Researcher: How does a binder grip a surface where greasy side chains sit among charges and backbone groups that are costly to pull out of water? That is the problem at this site on a DUF4326 domain-containing protein from Pseudonocardiaceae, and the binder is a nanobody.

The target sequence is: MLAGDAVVVNVRKSGPHKHLVPWLASAGLLSYVGHAGNRHSWPQSDFANPYVREAKVDRQAMLRHYRDYLRGRDDLLDRLRAGELDGMALGCWCAPQPCHAEVLLEHAGSRA

The starting nanobody is: QVQLQESGGGTVQPGGSLKLSCSAAPEYARYIASMGWFRQAPGQEREFVAGIVWSDGSTYYADSVKGRFTISRDNAMNAVYLQMNSVKAEDTAVYYCAATPKRDYYLPGGRLFYWGQGTQVTVSS

Modeller: Every structure and binding effect discussed here is a computational prediction, with no measurement behind it. Numbering runs sequentially along each chain, without an antibody scheme.

At the start, the nanobody's framework residues Phe38 and Phe48 rest against the target helix carrying Leu20 and Trp23. CDR2 covers the target's Pro22, Ser26 and Ala27, while CDR3 reaches its Val7, Leu29 and the stretch from Gly83 to Ala89. The binder's Asp63 forms a salt bridge with the target's Lys18.

Researcher: The first trial changes Phe113 to Tyr, in CDR3. What happens?

Modeller: It is predicted to bind better. Phe113 lies against the target's Val7, Trp23 and Leu24. Tyr keeps Trp23 and Leu24, trades Val7 for Asp5 and Ala6, and hydrogen bonds to the Ala6 backbone. The binder's Arg111 loses its salt bridge to Asp5, and Phe38 leaves the target's Leu2. The new hydroxyl probably outweighs those losses by anchoring the ring to the target's main chain. This design becomes the incumbent, on which further substitutions are made.

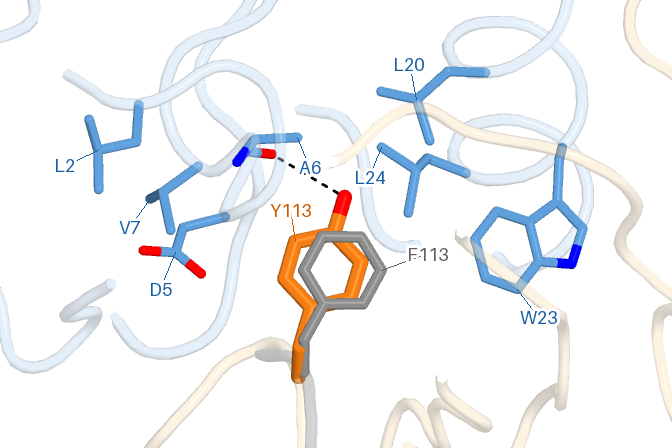
Phe113 to Tyr near the target's Ala6, Trp23 and Leu24, with the old side chain gray, the new one orange and target residues blue. Throughout, dashed lines are the polar contacts of just the one model drawn; a bond that most other predictions lack is treated as absent in the text.

Researcher: What about Gly36 to Asp, in CDR1?

Modeller: Predicted binding is far worse. Gly36 only grazes the target's Trp23, and with Asp no reliable complex emerges. Glycine may be leaving room for the indole ring, where a carboxylate would add both bulk and a poorly solvated charge.

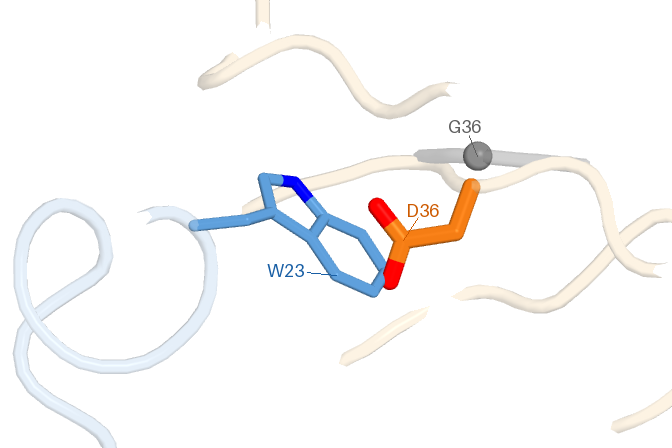
Gly36 to Asp beside the target's Trp23, with the variant laid onto the earlier pose.

Researcher: And Thr100 to Ile, in CDR3?

Modeller: That is predicted to bind far worse. Thr100 sits against the target's Trp23 and Leu29, but the Ile variant has no dependable placement. A greasier residue would seem to suit those neighbours, so the contacts do not explain this. Perhaps the longer arm on Ile's branched beta carbon fits badly in these surroundings.

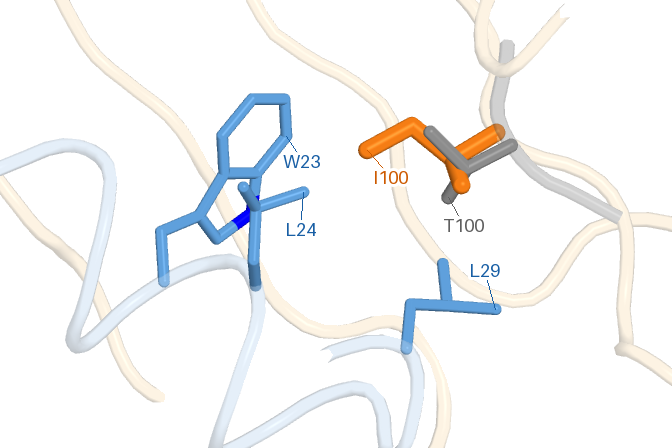
Thr100 to Ile among the target's Trp23, Leu24 and Leu29.

Researcher: How does Gly51 to Tyr fare, in CDR2?

Modeller: Far worse, by prediction. Gly51 also just brushes the target's Trp23, and with Tyr the binding arrangement becomes uncertain. A ring here probably claims space that the target helix needs.

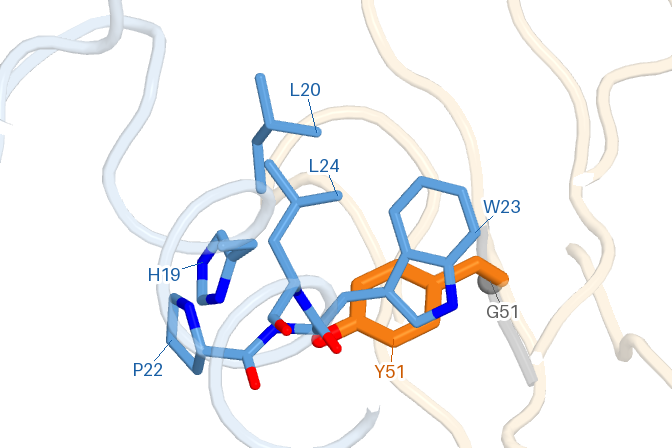
Gly51 to Tyr near the target's Leu20, Pro22 and Trp23, overlaid on the earlier pose.

Researcher: Also in CDR2, what does Tyr60 to Phe do?

Modeller: Predicted binding is about the same. Both rings lie against the target's Pro22, Trp23 and Ser26, and only the hydrogen bond to Ser26 disappears. That suggests the ring does most of the work, since a hydrogen bond may merely replace one to water. The incumbent keeps Tyr60.

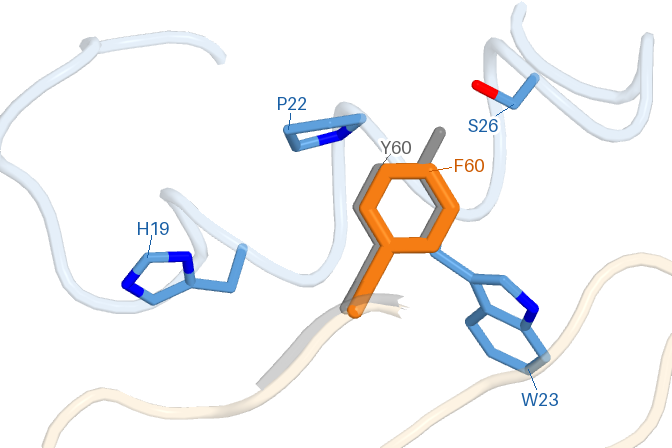
Tyr60 to Phe beside the target's Pro22, Trp23 and Ser26.

Researcher: The next trial changes Gly51 to Ser.

Modeller: It is expected to bind far worse. Ser, like Gly, hardly meets the target's Trp23, but the whole nanobody shifts. Its Phe48 loses the target's Leu20, Val53 loses Ala27 and Tyr60 loses Pro22, while Ala98 gains Trp23 and Arg103 gains Leu29. Even a small side chain seems enough to unseat the helix.

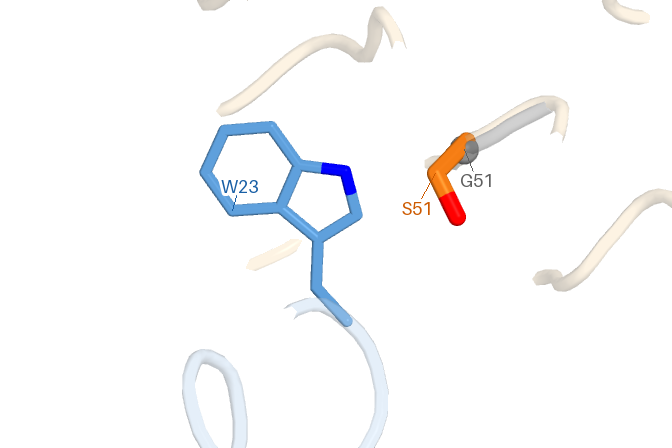
Gly51 to Ser beside the target's Trp23, with the old binder laid onto the new pose.

Researcher: What of Met35 to Ser, in CDR1?

Modeller: The prediction is worse binding. Either residue has only marginal contact with the target's Trp23, although the binder's Leu112 now loses the target's Met88. This position usually faces a nanobody's core, so a small polar residue may weaken support for the binding loops.

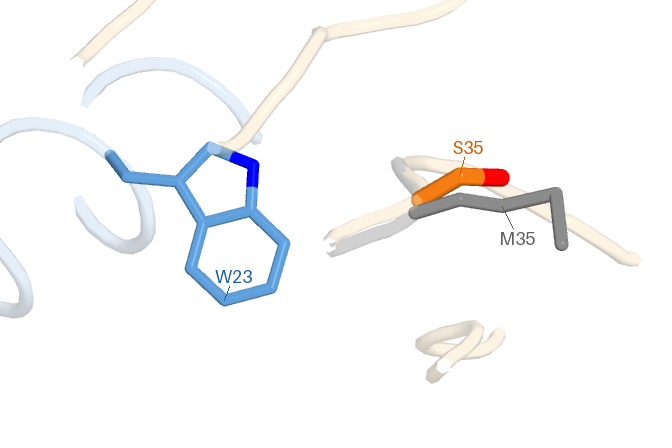
Met35 to Ser near the target's Trp23.

Researcher: And Gly36 to His?

Modeller: This variant is predicted to bind far worse. Where Gly skims the target's Trp23, His leaves no trustworthy complex. As His is mostly neutral, its result alongside Asp points to lack of room more than to charge.

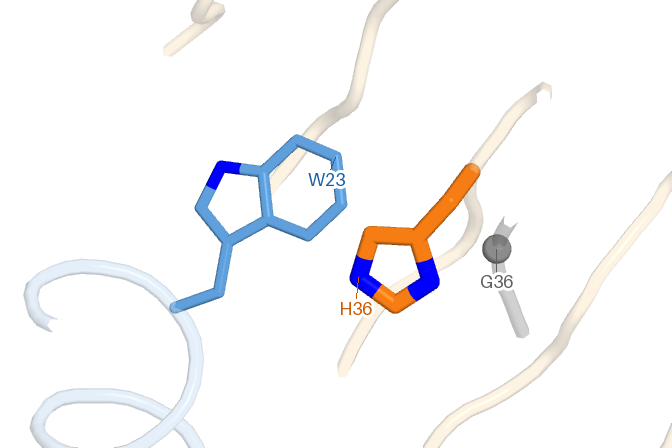
Gly36 to His beside the target's Trp23.

Researcher: One trial combines Asp56 to Ser and Tyr60 to Ile in CDR2 with Gly110 to Lys in CDR3. What results?

Modeller: Together they are predicted to bind worse. Ser56 gives up Asp's faint contact with the target's Ser26. Ile60 keeps Pro22 and Trp23 and adds His19, but loses Ser26 and its hydrogen bond. Lys110 settles against the target's Ser110, where Gly scarcely reached the target.

Elsewhere, the binder's Arg111 regains its salt bridge to Asp5, and Asp63 now bonds to His19 through backbone, but Phe48 loses the target's Leu20 and Leu112 loses Met88. Removing the flat ring at 60 is a plausible cause, though no substitution is isolated.

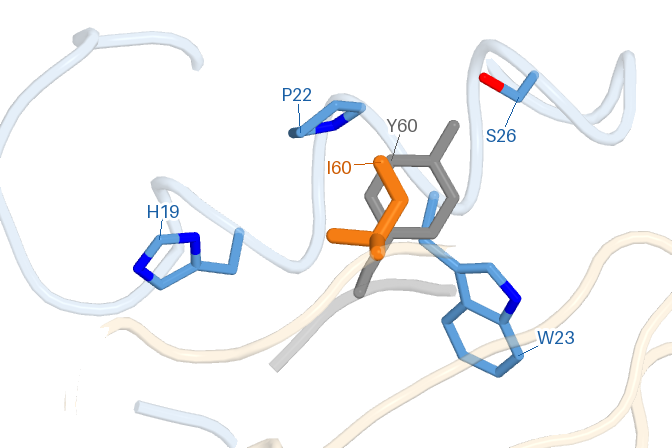
Tyr60 to Ile among the target's His19, Pro22, Trp23 and Ser26.

Researcher: What about Tyr60 to Arg, with Tyr106 to Phe and Leu112 to Tyr in CDR3?

Modeller: Binding is predicted to be far worse, and no clear pose remains. The set removes the ring lying on the target helix, the hydroxyl by which Tyr106 bonds to the target's Asp86, and a leucine nestled among its Leu29, Gly87, Met88 and Ala89. Any of these could be responsible.

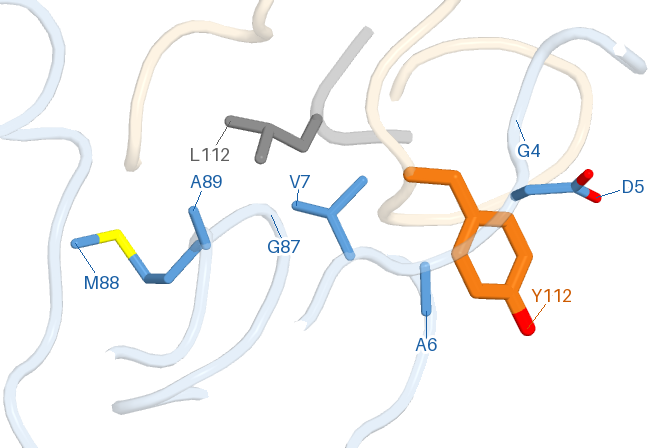
Leu112 to Tyr near the target's Val7, Gly87, Met88 and Ala89.

Researcher: How about Met35 to Val?

Modeller: There is essentially no predicted change. Val, like Met, is only just in touch with the target's Trp23. Set beside Ser, this suggests the position needs hydrophobic character more than length. The incumbent retains Met35.

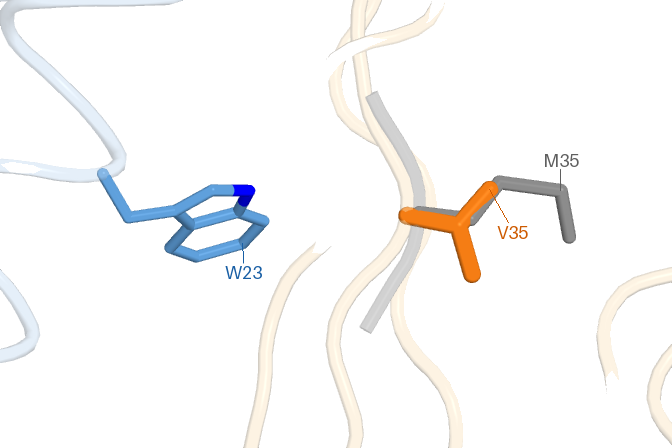
Met35 to Val near the target's Trp23.

Researcher: Now Val53 to Arg and Tyr60 to Trp in CDR2, plus Arg111 to Gln in CDR3?

Modeller: That combination is predicted to bind far worse. In the incumbent, Val53 rests on the target's Ser26 and Ala27, Tyr60 covers Pro22, Trp23 and Ser26, and the binder's Arg111 makes little contact. The variant cannot be placed reliably. Enlarging both CDR2 residues may crowd the helix, but the effects cannot be separated.

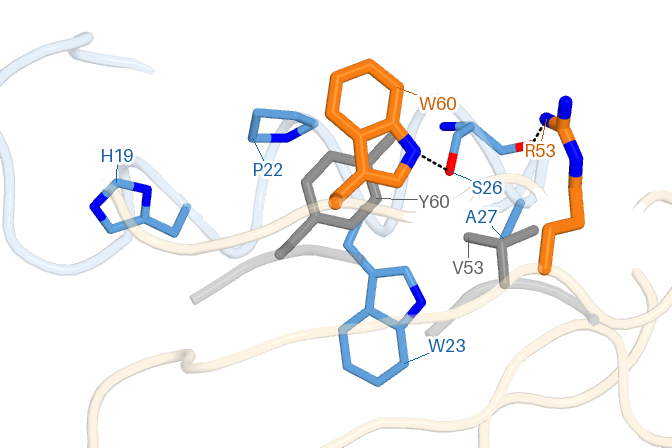
Tyr60 to Trp and Val53 to Arg along the target's Pro22, Trp23, Ser26 and Ala27.

Researcher: What does Pro101 to Asp do, in CDR3?

Modeller: It makes predicted binding far worse, with no settled complex. Pro101 only brushes the target's Leu29, so direct contact explains little. Proline restricts the backbone and may hold CDR3 in the shape its neighbours need.

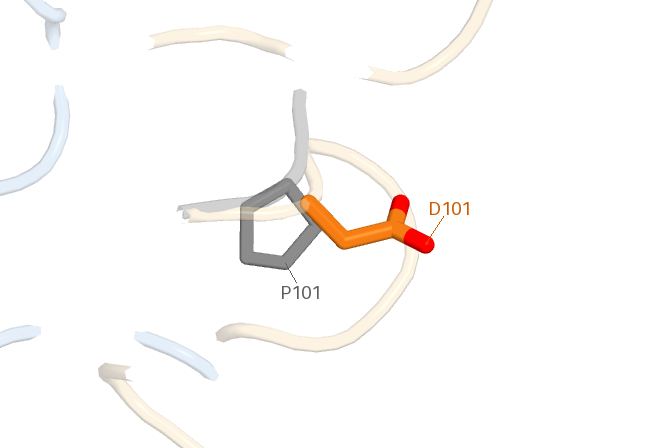
Pro101 to Asp, laid onto the earlier pose, with no target residue close enough to draw.

Researcher: And Gly51 to Asp?

Modeller: Far worse binding is predicted. Glycine's light contact with the target's Trp23 gives way to an unresolved pose. Tyr, Ser and Asp differ greatly in chemistry, so the likely shared problem is having a side chain here at all.

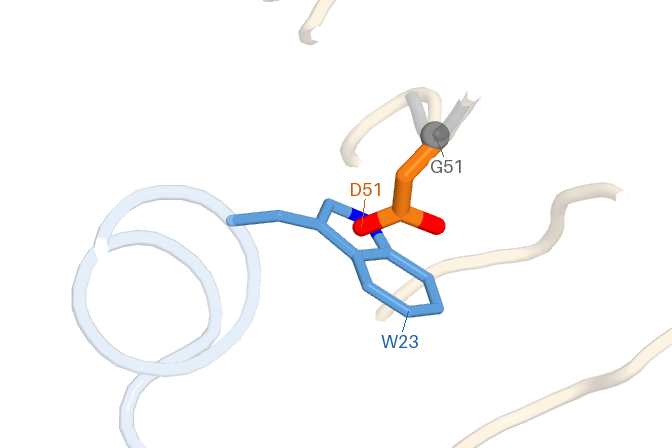
Gly51 to Asp beside the target's Trp23, superimposed on the earlier pose.

Researcher: How does Leu112 to Trp fare?

Modeller: It is predicted to bind far worse, without a convincing docked position. Leu fits among the target's Leu29, Gly87, Met88 and Ala89. Trp is hydrophobic too, but its broad, rigid ring is probably the wrong shape for that space.

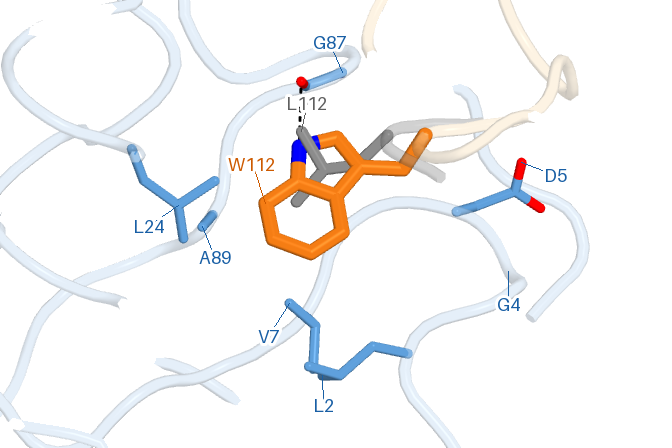
Leu112 to Trp near the target's Val7, Leu24, Gly87 and Ala89.

Researcher: What about Leu112 to Glu?

Modeller: The modelled binding is far worse, and the pose is again uncertain. Glu is nearer Leu in size, but would put a charge against the target's Leu29 and Ala89. The position appears to need both modest bulk and a nonpolar surface.

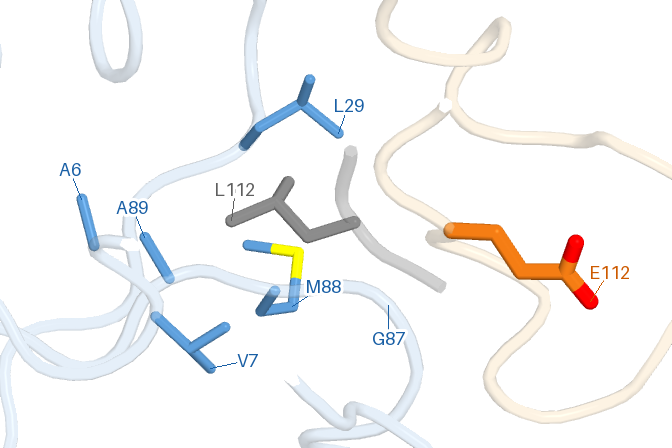
Leu112 to Glu near the target's Leu29, Gly87, Met88 and Ala89, laid onto the earlier pose.

Researcher: And Thr100 to Trp?

Modeller: That is expected to bind far worse. Thr tucks against the target's Trp23 and Leu29, whereas Trp yields no credible complex. As with Ile, hydrophobicity alone is insufficient, and the indole probably cannot fit.

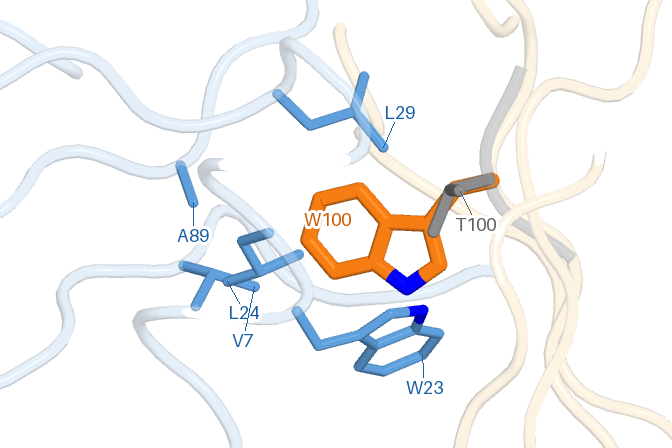
Thr100 to Trp among the target's Trp23, Leu24, Leu29 and Ala89.

Researcher: Within CDR3, what comes of Arg103 to Gly, Tyr106 to Glu and Arg111 to Lys together?

Modeller: They are predicted to bind far worse, leaving no well-defined arrangement. Arg103 hydrogen bonds to the backbone of the target's Glu84 and lies on Met88, Tyr106 bonds to Asp86, and the binder's Arg111 is peripheral. Removing those donors while bringing a negative charge toward an acidic loop could explain it, though no single substitution can be blamed.

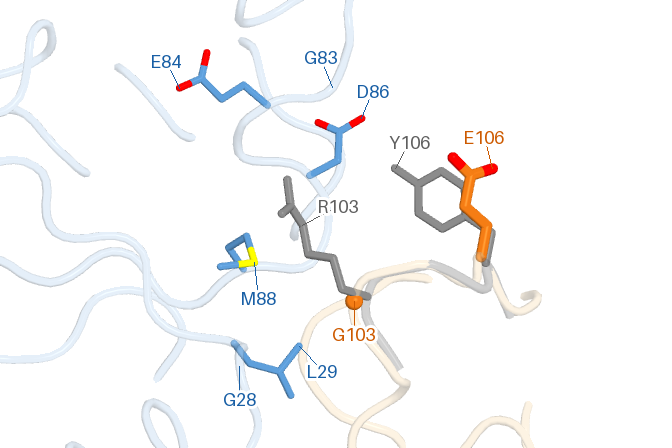
Arg103 to Gly and Tyr106 to Glu near the target's Glu84, Asp86 and Met88, overlaid on the earlier pose.

Researcher: What about Ser34 to Gly in CDR1, with Thr100 to Leu and Gly110 to Lys?

Modeller: This design is predicted to bind better and becomes the incumbent. Gly34 gives up serine's hydrogen bond and close packing with the target's Trp23, while the binder's Ile52 gains a backbone hydrogen bond to that tryptophan. Leu100 keeps the target's Trp23 and Leu29 and adds Leu24. Lys110 only skims the target's Asp86, Gly87, Ser110 and Arg111, and the binder's Val53 loses Ala27.

Leu branches farther from the backbone than Ile and may fill the space more comfortably, or Gly34 may make room for it. Credit belongs to the combination.

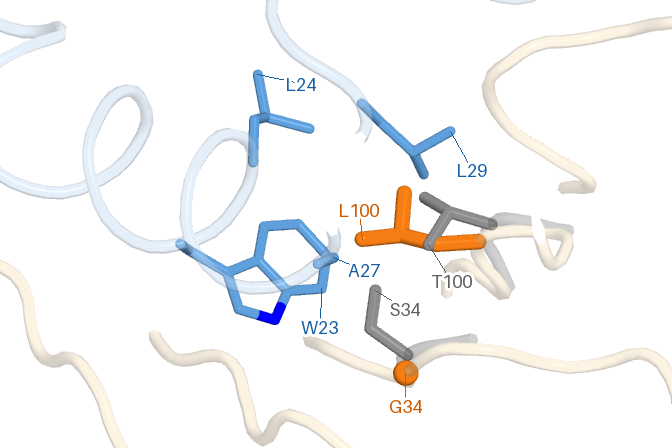
Thr100 to Leu and Ser34 to Gly around the target's Trp23, Leu24, Ala27 and Leu29.

Researcher: Which design is best overall?

Modeller: That one, carrying Ser34 to Gly, Thr100 to Leu, Gly110 to Lys and Phe113 to Tyr. It is predicted to bind far better than the start, with a confidently modelled interface.

Its sequence is: QVQLQESGGGTVQPGGSLKLSCSAAPEYARYIAGMGWFRQAPGQEREFVAGIVWSDGSTYYADSVKGRFTISRDNAMNAVYLQMNSVKAEDTAVYYCAALPKRDYYLPGKRLYYWGQGTQVTVSS

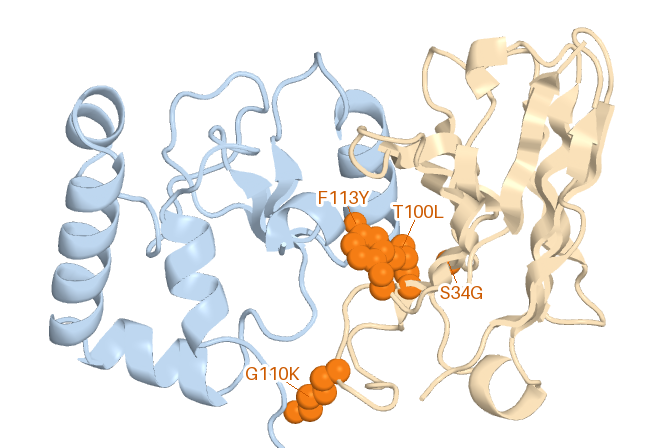
The whole final complex, with the target pale blue, the binder pale orange and side chains that differ from the start as orange spheres.

Researcher: So what does this target want from a binder?

Modeller: The predictions favor a close-fitting pocket around the target's Trp23. The binder's Phe38 and Phe48 supply aromatic walls, Tyr or Phe serves at 60, and glycines at 36 and 51 appear to leave essential room. Leu100 suits the target's Trp23, Leu24 and Leu29, at least alongside Gly34 and Lys110, and Leu112 fits the neighbouring patch around Ala89. Pro101 and a hydrophobic residue at 35 seem to provide support.

Around that core, the favored design pairs its polar groups: Tyr113 with the target's Ala6 backbone, Arg103 with the Gly83 and Glu84 backbone, and Asp63 with Lys18 and His19. Of these, only Tyr113 is tested alone. The predictions argue against side chains at 36 or 51, Ser at 35, Asp at 101, Ile or Trp at 100, and a large ring or a charge at 112.